# Designing a nanobody against a DUF4440 domain-containing protein

The target is a DUF4440 domain-containing protein from Cytophagales: MTAIQEVEQLERQRFAAQISKDYAVLEKIFADDLVYTHSNGHQDSKASYIASIRAGQSRYDQVDIEALSIRPYNDERTALVNGTVRIDLGPGPDGQPLTTRIKYAVVYIKNPQGWQLVLWHAQKQAS

The starting nanobody, numbered sequentially along its chain: QVQLQESGGGLVQAGGSLRLSCAASGISIIGFIVAWYRQTPGKQRERIAIIWDDGTIDYVDSVKGRFTISRDDAKNTMYLQMNSLIPEDTAVYYCNLIRLTDAGWDAFWGRGTQVTVSS

Folding the sequences together gives this model.
């Protein structure tokens, strides 16, 4: 598989693991020095982000990828991901679904153990 | 501590007007979804007006053309202008904030203010 194919597989697997709360997959994909910047500016580490999913503070019922661009650099040891996703956050206070649309950037670094995600940075999309 | 406080409720004759205010403290309303709900005795709380985070405004049919939701982010306050009131508008009115992120949502509620419309 090409670097683009490997990173796309990991990106889709990571979203799936966030939805299903597959902590073993998240622990493998996230680098220990991860910086996870949410669309409201709050930042998590790897440990605090995974803890937020365990505690139900972070929740994903569905993630639909609307756009995905993967650009390898540095002899395919670095990959920049730019994406747009629509996220189903589940029922809101009146029981109706709440969704948000997010434009984001991710960086993957290839180590001897494989690709790991070192950065998530999200911006809420208006309309 | 986040607190939402409604004001402007009371007794009014049918055909009259009221302006409800909801002041937020402990949090800025910038970037939030803002909404008004109402509840009559024995019924579930009903969302009647909303300003979505993209600025889109929706109303339930029973208040369209009579009620206007607005917000003043500089005063950290949201409003509901209620015109042409009818006895069926009698309810406790609640303001509501919703914050969306890429990972979830939070909601904050006011204590409610009574509106009574007499015939």
């Amino acid at each position: 598989m090409t670097a683009i194919q490997e990173v796309e597989q990991l990106e889709r697997q990571r979203f799936a693991a966030q939805i299903s709360k597959d902590y073993a997959v998240l622990e493998k994909i996230f680098a220990d020095d991860l910086v996870y910047t949410h669309s409201n500016g709050h930042q998590d580490s790897k440990a605090s982000y995974i803890a937020s999913i365990r505690a139900g503070q972070s929740r994903y019922d569905q993630v639909d990828i609307e756009a995905l661009s993967i650009r390898p650099y540095n002899d395919e040891r670095t990959a920049l991901v730019n994406g747009t996703v629509r996220i189903d956050l589940g029922p809101g206070p009146d029981g109706q679904p709440l969704t948000t649309r997010i434009k984001y950037a991710v960086v993957y670094i290839k180590n001897p153990q494989g690709w790991q995600l070192v950065l998530w940075h999200a911006q809420k999309q208006a309309s | 501590q986040v607190q939402l406080q409604e004001s402007g409720g009371g007794l009014v004759q049918a055909g009259g007007s009221l302006r409800l205010s909801c002041a937020a403290s402990g949090i800025s309303i910038i970037g939030f979804i803002v909404a008004w709900y109402r509840q009559t005795p024995g019924k579930q709380r009903e969302r009647i007006a909303i300003i979505w985070d993209d600025g889109t405004i929706d109303y339930v049919d029973s208040v369209k053309g009579r009620f206007t939701i607005s917000r003043d982010d500089a005063k950290n306050t949201m409003y509901l202008q209620m015109n042409s009131l009818i006895p069926e508008d009698t309810a406790v009115y609640y303001c509501n904030l919703i914050r969306l992120t890429d990972a979830g949502w939070d909601a904050f509620w006011g204590r409610g203010t009574q509106v009574t419309v007499s015939s």

All structures and binding effects here are computed rather than measured, and may be mistaken.

## Step 1. Asp53Glu/Ala103Ser

Consider Asp53Glu/Ala103Ser. Relative to the starting binder, predicted affinity is raised. In CDR3, Ser103 keeps alanine's packing against target Ser58 and Tyr60 and its backbone hydrogen bond with target Arg59, while its hydroxyl adds a hydrogen bond to target His38. In CDR2, Glu53 gives up aspartate's salt bridge and only grazes target Lys124 and Ser127, although the binder's Gly31 backbone now bonds to that lysine. The hydroxyl is a plausible source of the gain, but neither change is tested alone. Both enter the working design.

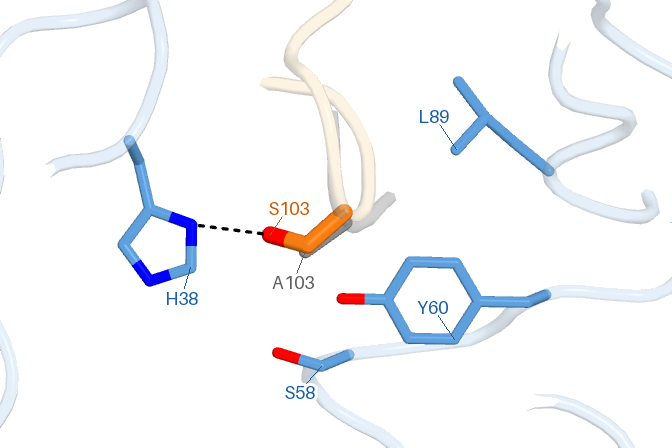
Ala103Ser, with the old side chain in gray, the new in orange, and target His38, Ser58, Tyr60 and Leu89 in blue. Throughout, dashed lines are the polar contacts of just the one model drawn; the text goes by what most predictions agree on, which may be fewer bonds.

## Step 2. Asp102Gly

For the binder in complex with the target, Asp102Gly is predicted to reduce affinity sharply. Asp102, in CDR3, hydrogen-bonds to target His38, Trp120 and Ser39 and rests against target Ile102 and Ala122. Glycine yields no reliable complex, suggesting that the carboxylate anchors the loop.

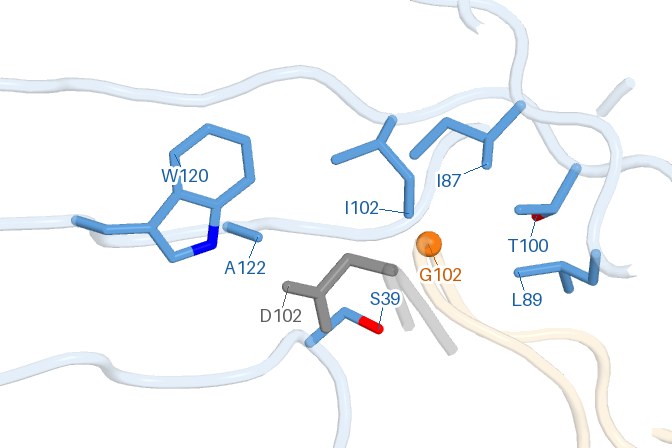
Asp102Gly laid onto the earlier pose, near target Ser39, Ile102, Trp120 and Ala122.

## Step 3. Gly104His/Ala107Leu

Introducing Gly104His/Ala107Leu is expected to lower binding. Both CDR3 positions start at the edge of the interface. His104 brushes target Leu89, as glycine does, and also Gln57, while Leu107 turns a glancing contact with target Pro93 into packing. Binder Trp105 gains contact with target Leu89, but binder Gly31 loses its bond to target Lys124. The added bulk may shift the binder, and the pair is dropped.

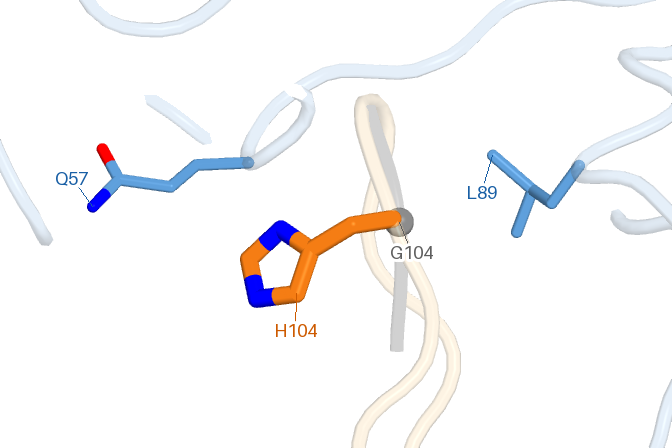
Gly104His beside target Gln57 and Leu89.

## Step 4. Asp106Asn

With Asp106Asn present, the binder's predicted hold on the target stays about the same. The CDR3 aspartate hydrogen-bonds to target Asn40, whereas asparagine finds no lasting partner. That bond and the negative charge thus appear dispensable. The working design is unchanged.

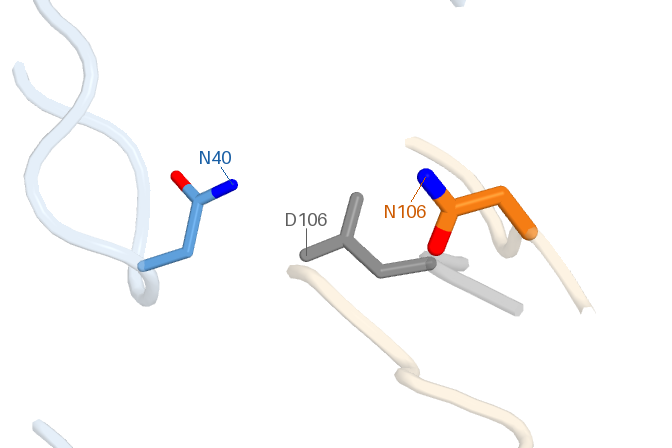
Asp106Asn beside target Asn40.

## Step 5. Ser103Leu/Gly104Ala

Consider Ser103Leu/Gly104Ala. Against the working design, predicted affinity falls steeply. The model cannot place this binder with confidence. Leucine lacks the hydroxyl that bonds to target His38 and may crowd target Ser58 and Tyr60, while alanine restricts a backbone that glycine leaves flexible. Either could be responsible.

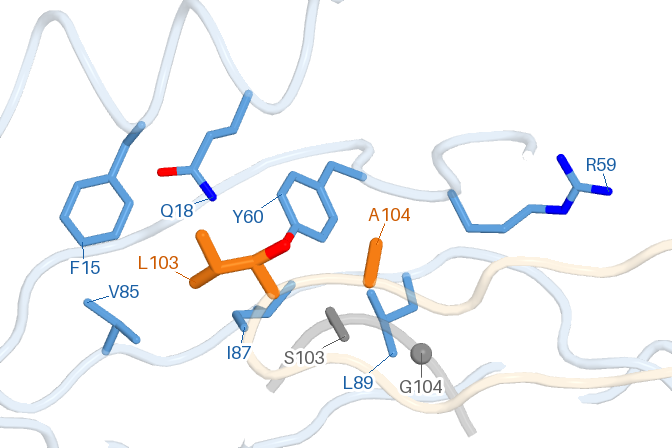
Ser103Leu/Gly104Ala near target Arg59, Tyr60, Ile87 and Leu89.

## Step 6. Asp102Glu

In the modelled complex, Asp102Glu is a strongly affinity-reducing change. Glutamate retains the bonds to target His38, Ser39 and Trp120 and reaches target Ile87, and binder Ser103 gains a bond to target Tyr60. However, binder Gly31 loses target Lys124, and binder Leu100 leaves target Thr100. The extra methylene may preserve local contacts at the expense of the overall fit, so Asp102 stays.

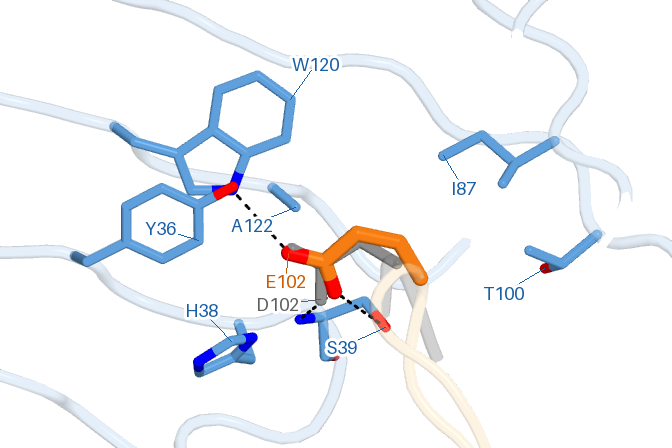
Asp102Glu among target His38, Ser39, Ile87 and Trp120.

## Step 7. Ile98Ala

Introducing Ile98Ala is predicted to lower binding greatly. Ile98, near the start of CDR3, packs against target Pro93, and with alanine no dependable pose emerges. The larger hydrophobic side chain probably supports that contact, the binder's own loop, or both.

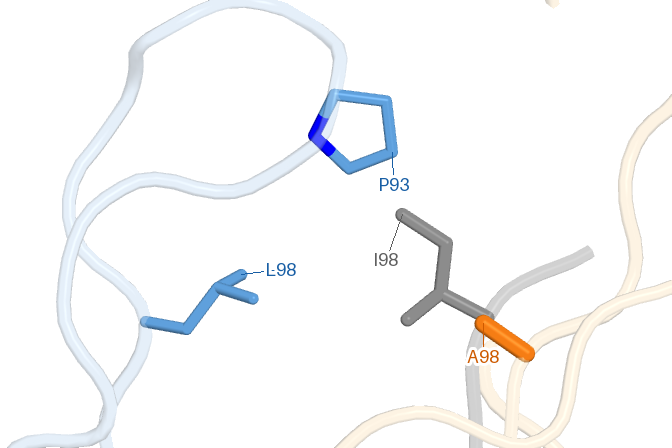
Ile98Ala near target Pro93 and Leu98.

## Step 8. Asp106Tyr

Provided Asp106Tyr is present, the binder's hold is expected to tighten. Tyrosine replaces the hydrogen bond to target Asn40 with only a light touch, so the contacts do not explain the gain. Removing the charge seems insufficient, since asparagine also does that. Tyr106 joins the working design.

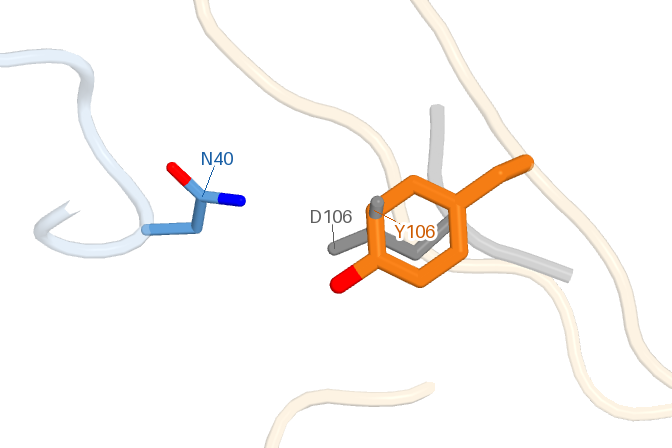
Asp106Tyr next to target Asn40.

## Step 9. Ile98Val/Asp102Gly

Consider Ile98Val/Asp102Gly. Computed affinity drops far below that of the working design. Valine shortens the side chain facing target Pro93, glycine removes the carboxylate at target His38 and Trp120, and the binding pose becomes uncertain. Asp102Gly alone has a similar effect in step 2, so valine cannot be judged here.

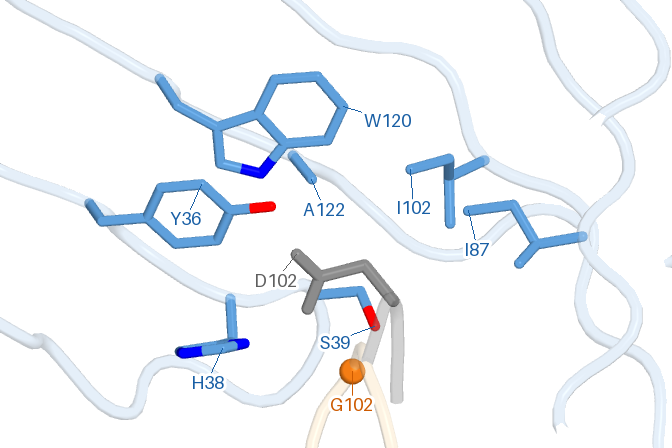
Asp102Gly near target His38, Ser39, Ile102 and Trp120.

## Step 10. Trp105Gln

For the bound nanobody, Trp105Gln is predicted to be heavily affinity-reducing. The CDR3 tryptophan lies against target Pro91, Gly92, Pro93 and Leu98 and hydrogen-bonds to the Pro91 backbone. Glutamine can donate a hydrogen bond but has no broad aromatic face, which may be why no credible complex results.

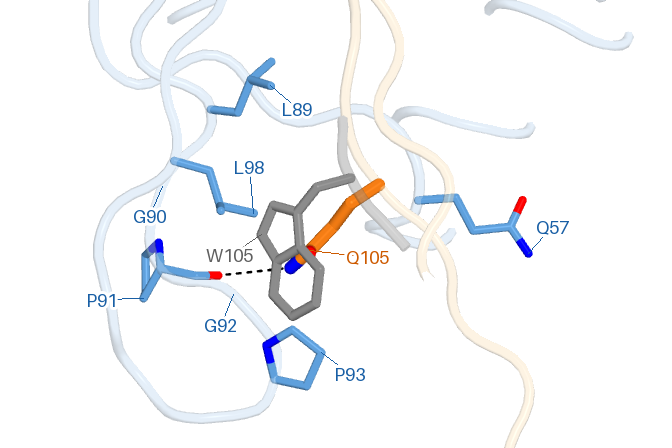
Trp105Gln beside target Pro91, Gly92, Pro93 and Leu98.

## Step 11. Ser103Ile/Tyr106Lys

Introducing Ser103Ile/Tyr106Lys is expected to weaken binding severely. Ile103 keeps the backbone bond with target Arg59 and contact with target Ser58, but loses target Tyr60 and packs against target His38 without bonding to it. Lys106 makes no persistent contact, and binder Asp102 gains a backbone bond to target Tyr60. Together with step 5, this suggests that position 103 suits a small residue, although replacing Tyr106 may also contribute.

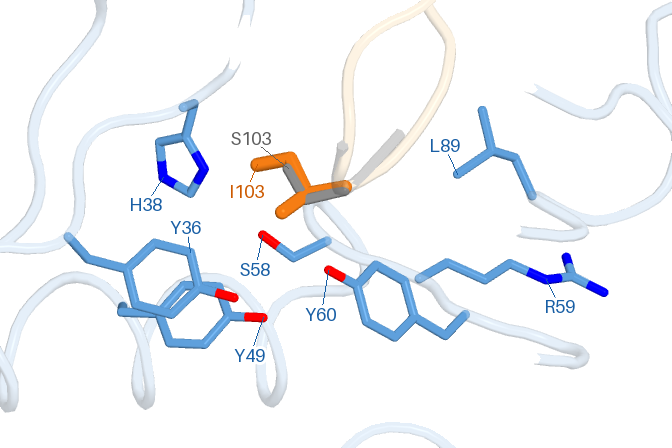
Ser103Ile among target His38, Ser58, Arg59 and Tyr60.

## Step 12. Trp105Thr/Tyr106Arg

With Trp105Thr/Tyr106Arg present, the predicted hold loosens greatly. No trustworthy pose remains. Threonine is probably too small to cover target Pro91 to Pro93, and arginine's own effect near target Asn40 cannot be separated from that loss.

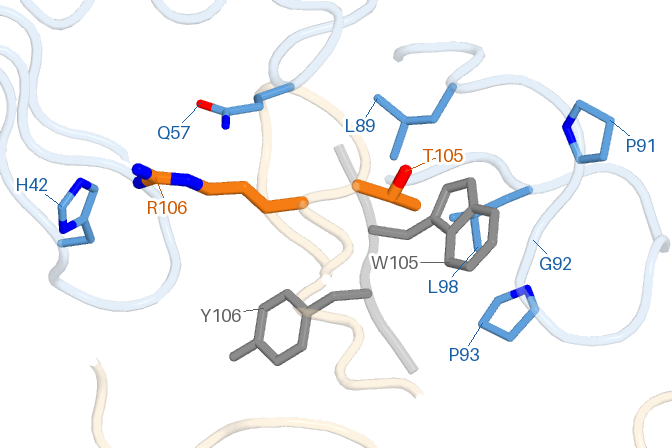
Trp105Thr/Tyr106Arg near target Leu89, Pro91, Pro93 and Leu98.

## Step 13. Glu53Asp/Trp105Asn

Consider Glu53Asp/Trp105Asn. Relative to the working design, predicted affinity is much lower. Glu53, which by now forms a salt bridge with target Lys124, is shortened, and the ring facing target Pro93 is removed. The complex cannot be modelled convincingly. Because the starting binder docks with Asp53, the missing tryptophan is the likelier cause.

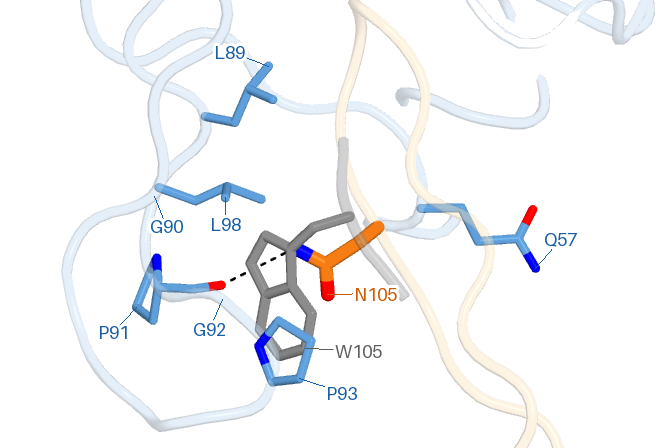
Trp105Asn beside target Pro91, Gly92, Pro93 and Leu98.

## Step 14. Asp102Asn

For the complex, Asp102Asn is computed to be a strongly affinity-reducing change. Asparagine is nearly the same size as aspartate, yet gives no well-defined pose. It removes the charge and swaps an acceptor oxygen for a donor group, suggesting that target His38 and Trp120 favor a carboxylate.

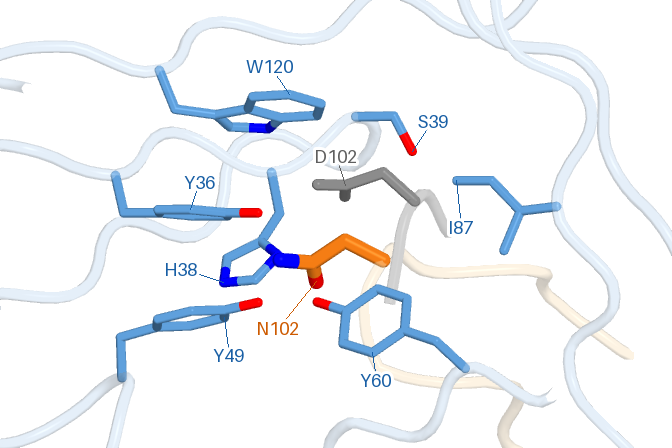
Asp102Asn laid onto the earlier pose, near target His38, Ser39 and Trp120.

## Step 15. Trp52Leu/Arg99Glu

Introducing Trp52Leu/Arg99Glu is predicted to raise binding. In CDR2, Leu52 gives up tryptophan's packing on target Leu98. In CDR3, arginine skims target Ser39 and Asn40, and Glu99 only the latter. New hydrogen bonds appear elsewhere: binder Tyr37 to the backbone of target Asp94, binder Glu53 to target Thr100, and the binder's Leu100 backbone to target Lys124. The pair may let the binder seat more closely, though neither change can take the credit alone. Both are carried forward.

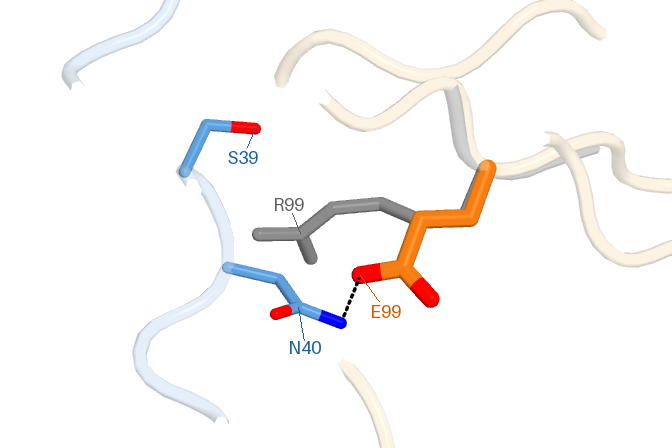
Arg99Glu near target Ser39 and Asn40.

## Step 16. Asp102Tyr

With Asp102Tyr present, the binder's hold is expected to loosen drastically. The model finds no secure placement. Tyrosine is uncharged and much larger than aspartate, so it probably cannot reproduce the fit against target His38, Ser39 and Trp120.

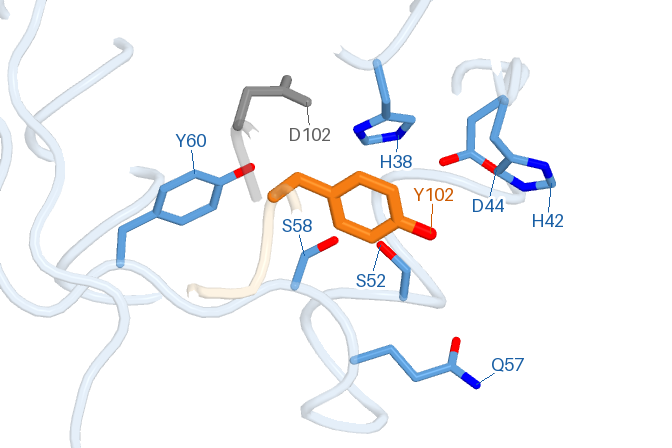
Asp102Tyr laid onto the earlier pose, near target His38, Gln57, Ser58 and Tyr60.

## Step 17. Glu53Asp/Trp105Gln

Consider Glu53Asp/Trp105Gln. Against the working design, predicted affinity is lowered. Asp53 keeps the salt bridge to target Lys124 but loses the bond to target Thr100. Gln105, unlike in step 10, is placed in a complex, where it trades tryptophan's packing for hydrogen bonds to the backbone of target Leu89, Gly90 and Pro91. Binder Ile98 gains contact with target Leu98, while the new bonds made by binder Tyr37 and Leu100 in step 15 disappear. The polar contacts apparently fail to cover these losses, and the pair is dropped.

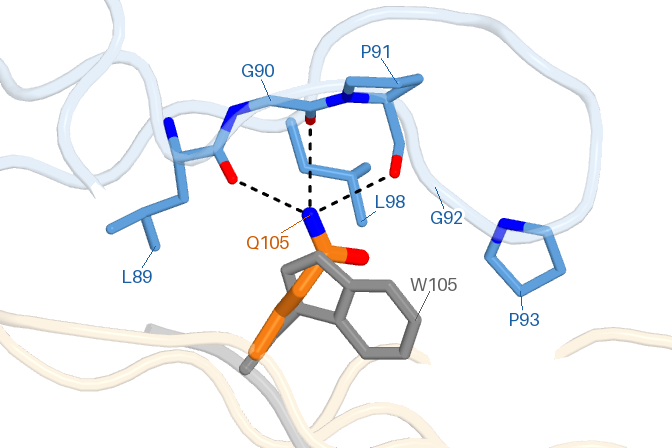
Trp105Gln beside target Leu89, Gly90, Pro91 and Pro93.

## The final design and what the target favors

The best design, from step 15, carries Trp52Leu/Asp53Glu/Arg99Glu/Ala103Ser/Asp106Tyr. Its interface is modelled with confidence, and it is predicted to bind far better than the starting nanobody.

Final sequence: QVQLQESGGGLVQAGGSLRLSCAASGISIIGFIVAWYRQTPGKQRERIAIILEDGTIDYVDSVKGRFTISRDDAKNTMYLQMNSLIPEDTAVYYCNLIELTDSGWYAFWGRGTQVTVSS

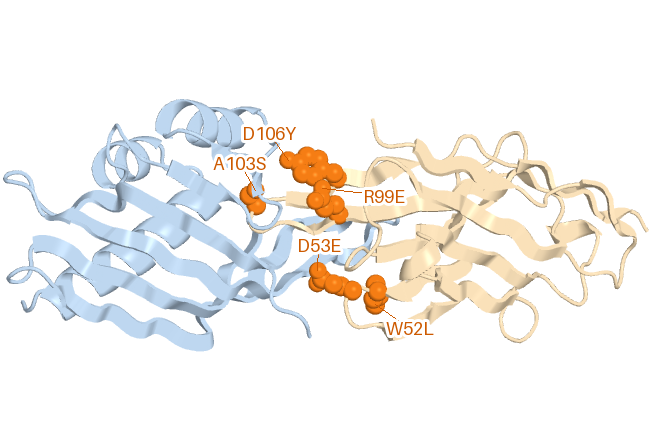
The final complex, with the target in pale blue, the binder in pale orange and the changed side chains as orange spheres.

The predictions favor an interface carried mainly by CDR3. Binder position 102 calls for aspartate, whose short, charged side chain fits target His38, Ser39 and Trp120. Position 103 suits a small residue such as serine, which can also bond to target His38. The proline-rich target segment from Pro91 to Pro93 favors hydrophobic cover from binder Trp105 and Ile98, with framework Trp109 alongside and binder Leu100 against target Leu89, Leu98 and Thr100.

Around this core, an acidic residue at binder position 53 pairs with target Lys124, and framework Tyr37 and Arg47 engage target Asp94, although none of these is tested alone. Binder Tyr106 and the Leu52/Glu99 pair are also favored, despite making little direct contact.

The predictions argue against replacing binder Asp102, even with glutamate or asparagine, against trimming Ile98 to alanine, and against exchanging Trp105 for a smaller polar residue. More tentatively, since these changes come only in pairs, they also discourage added bulk at binder positions 103 and 104.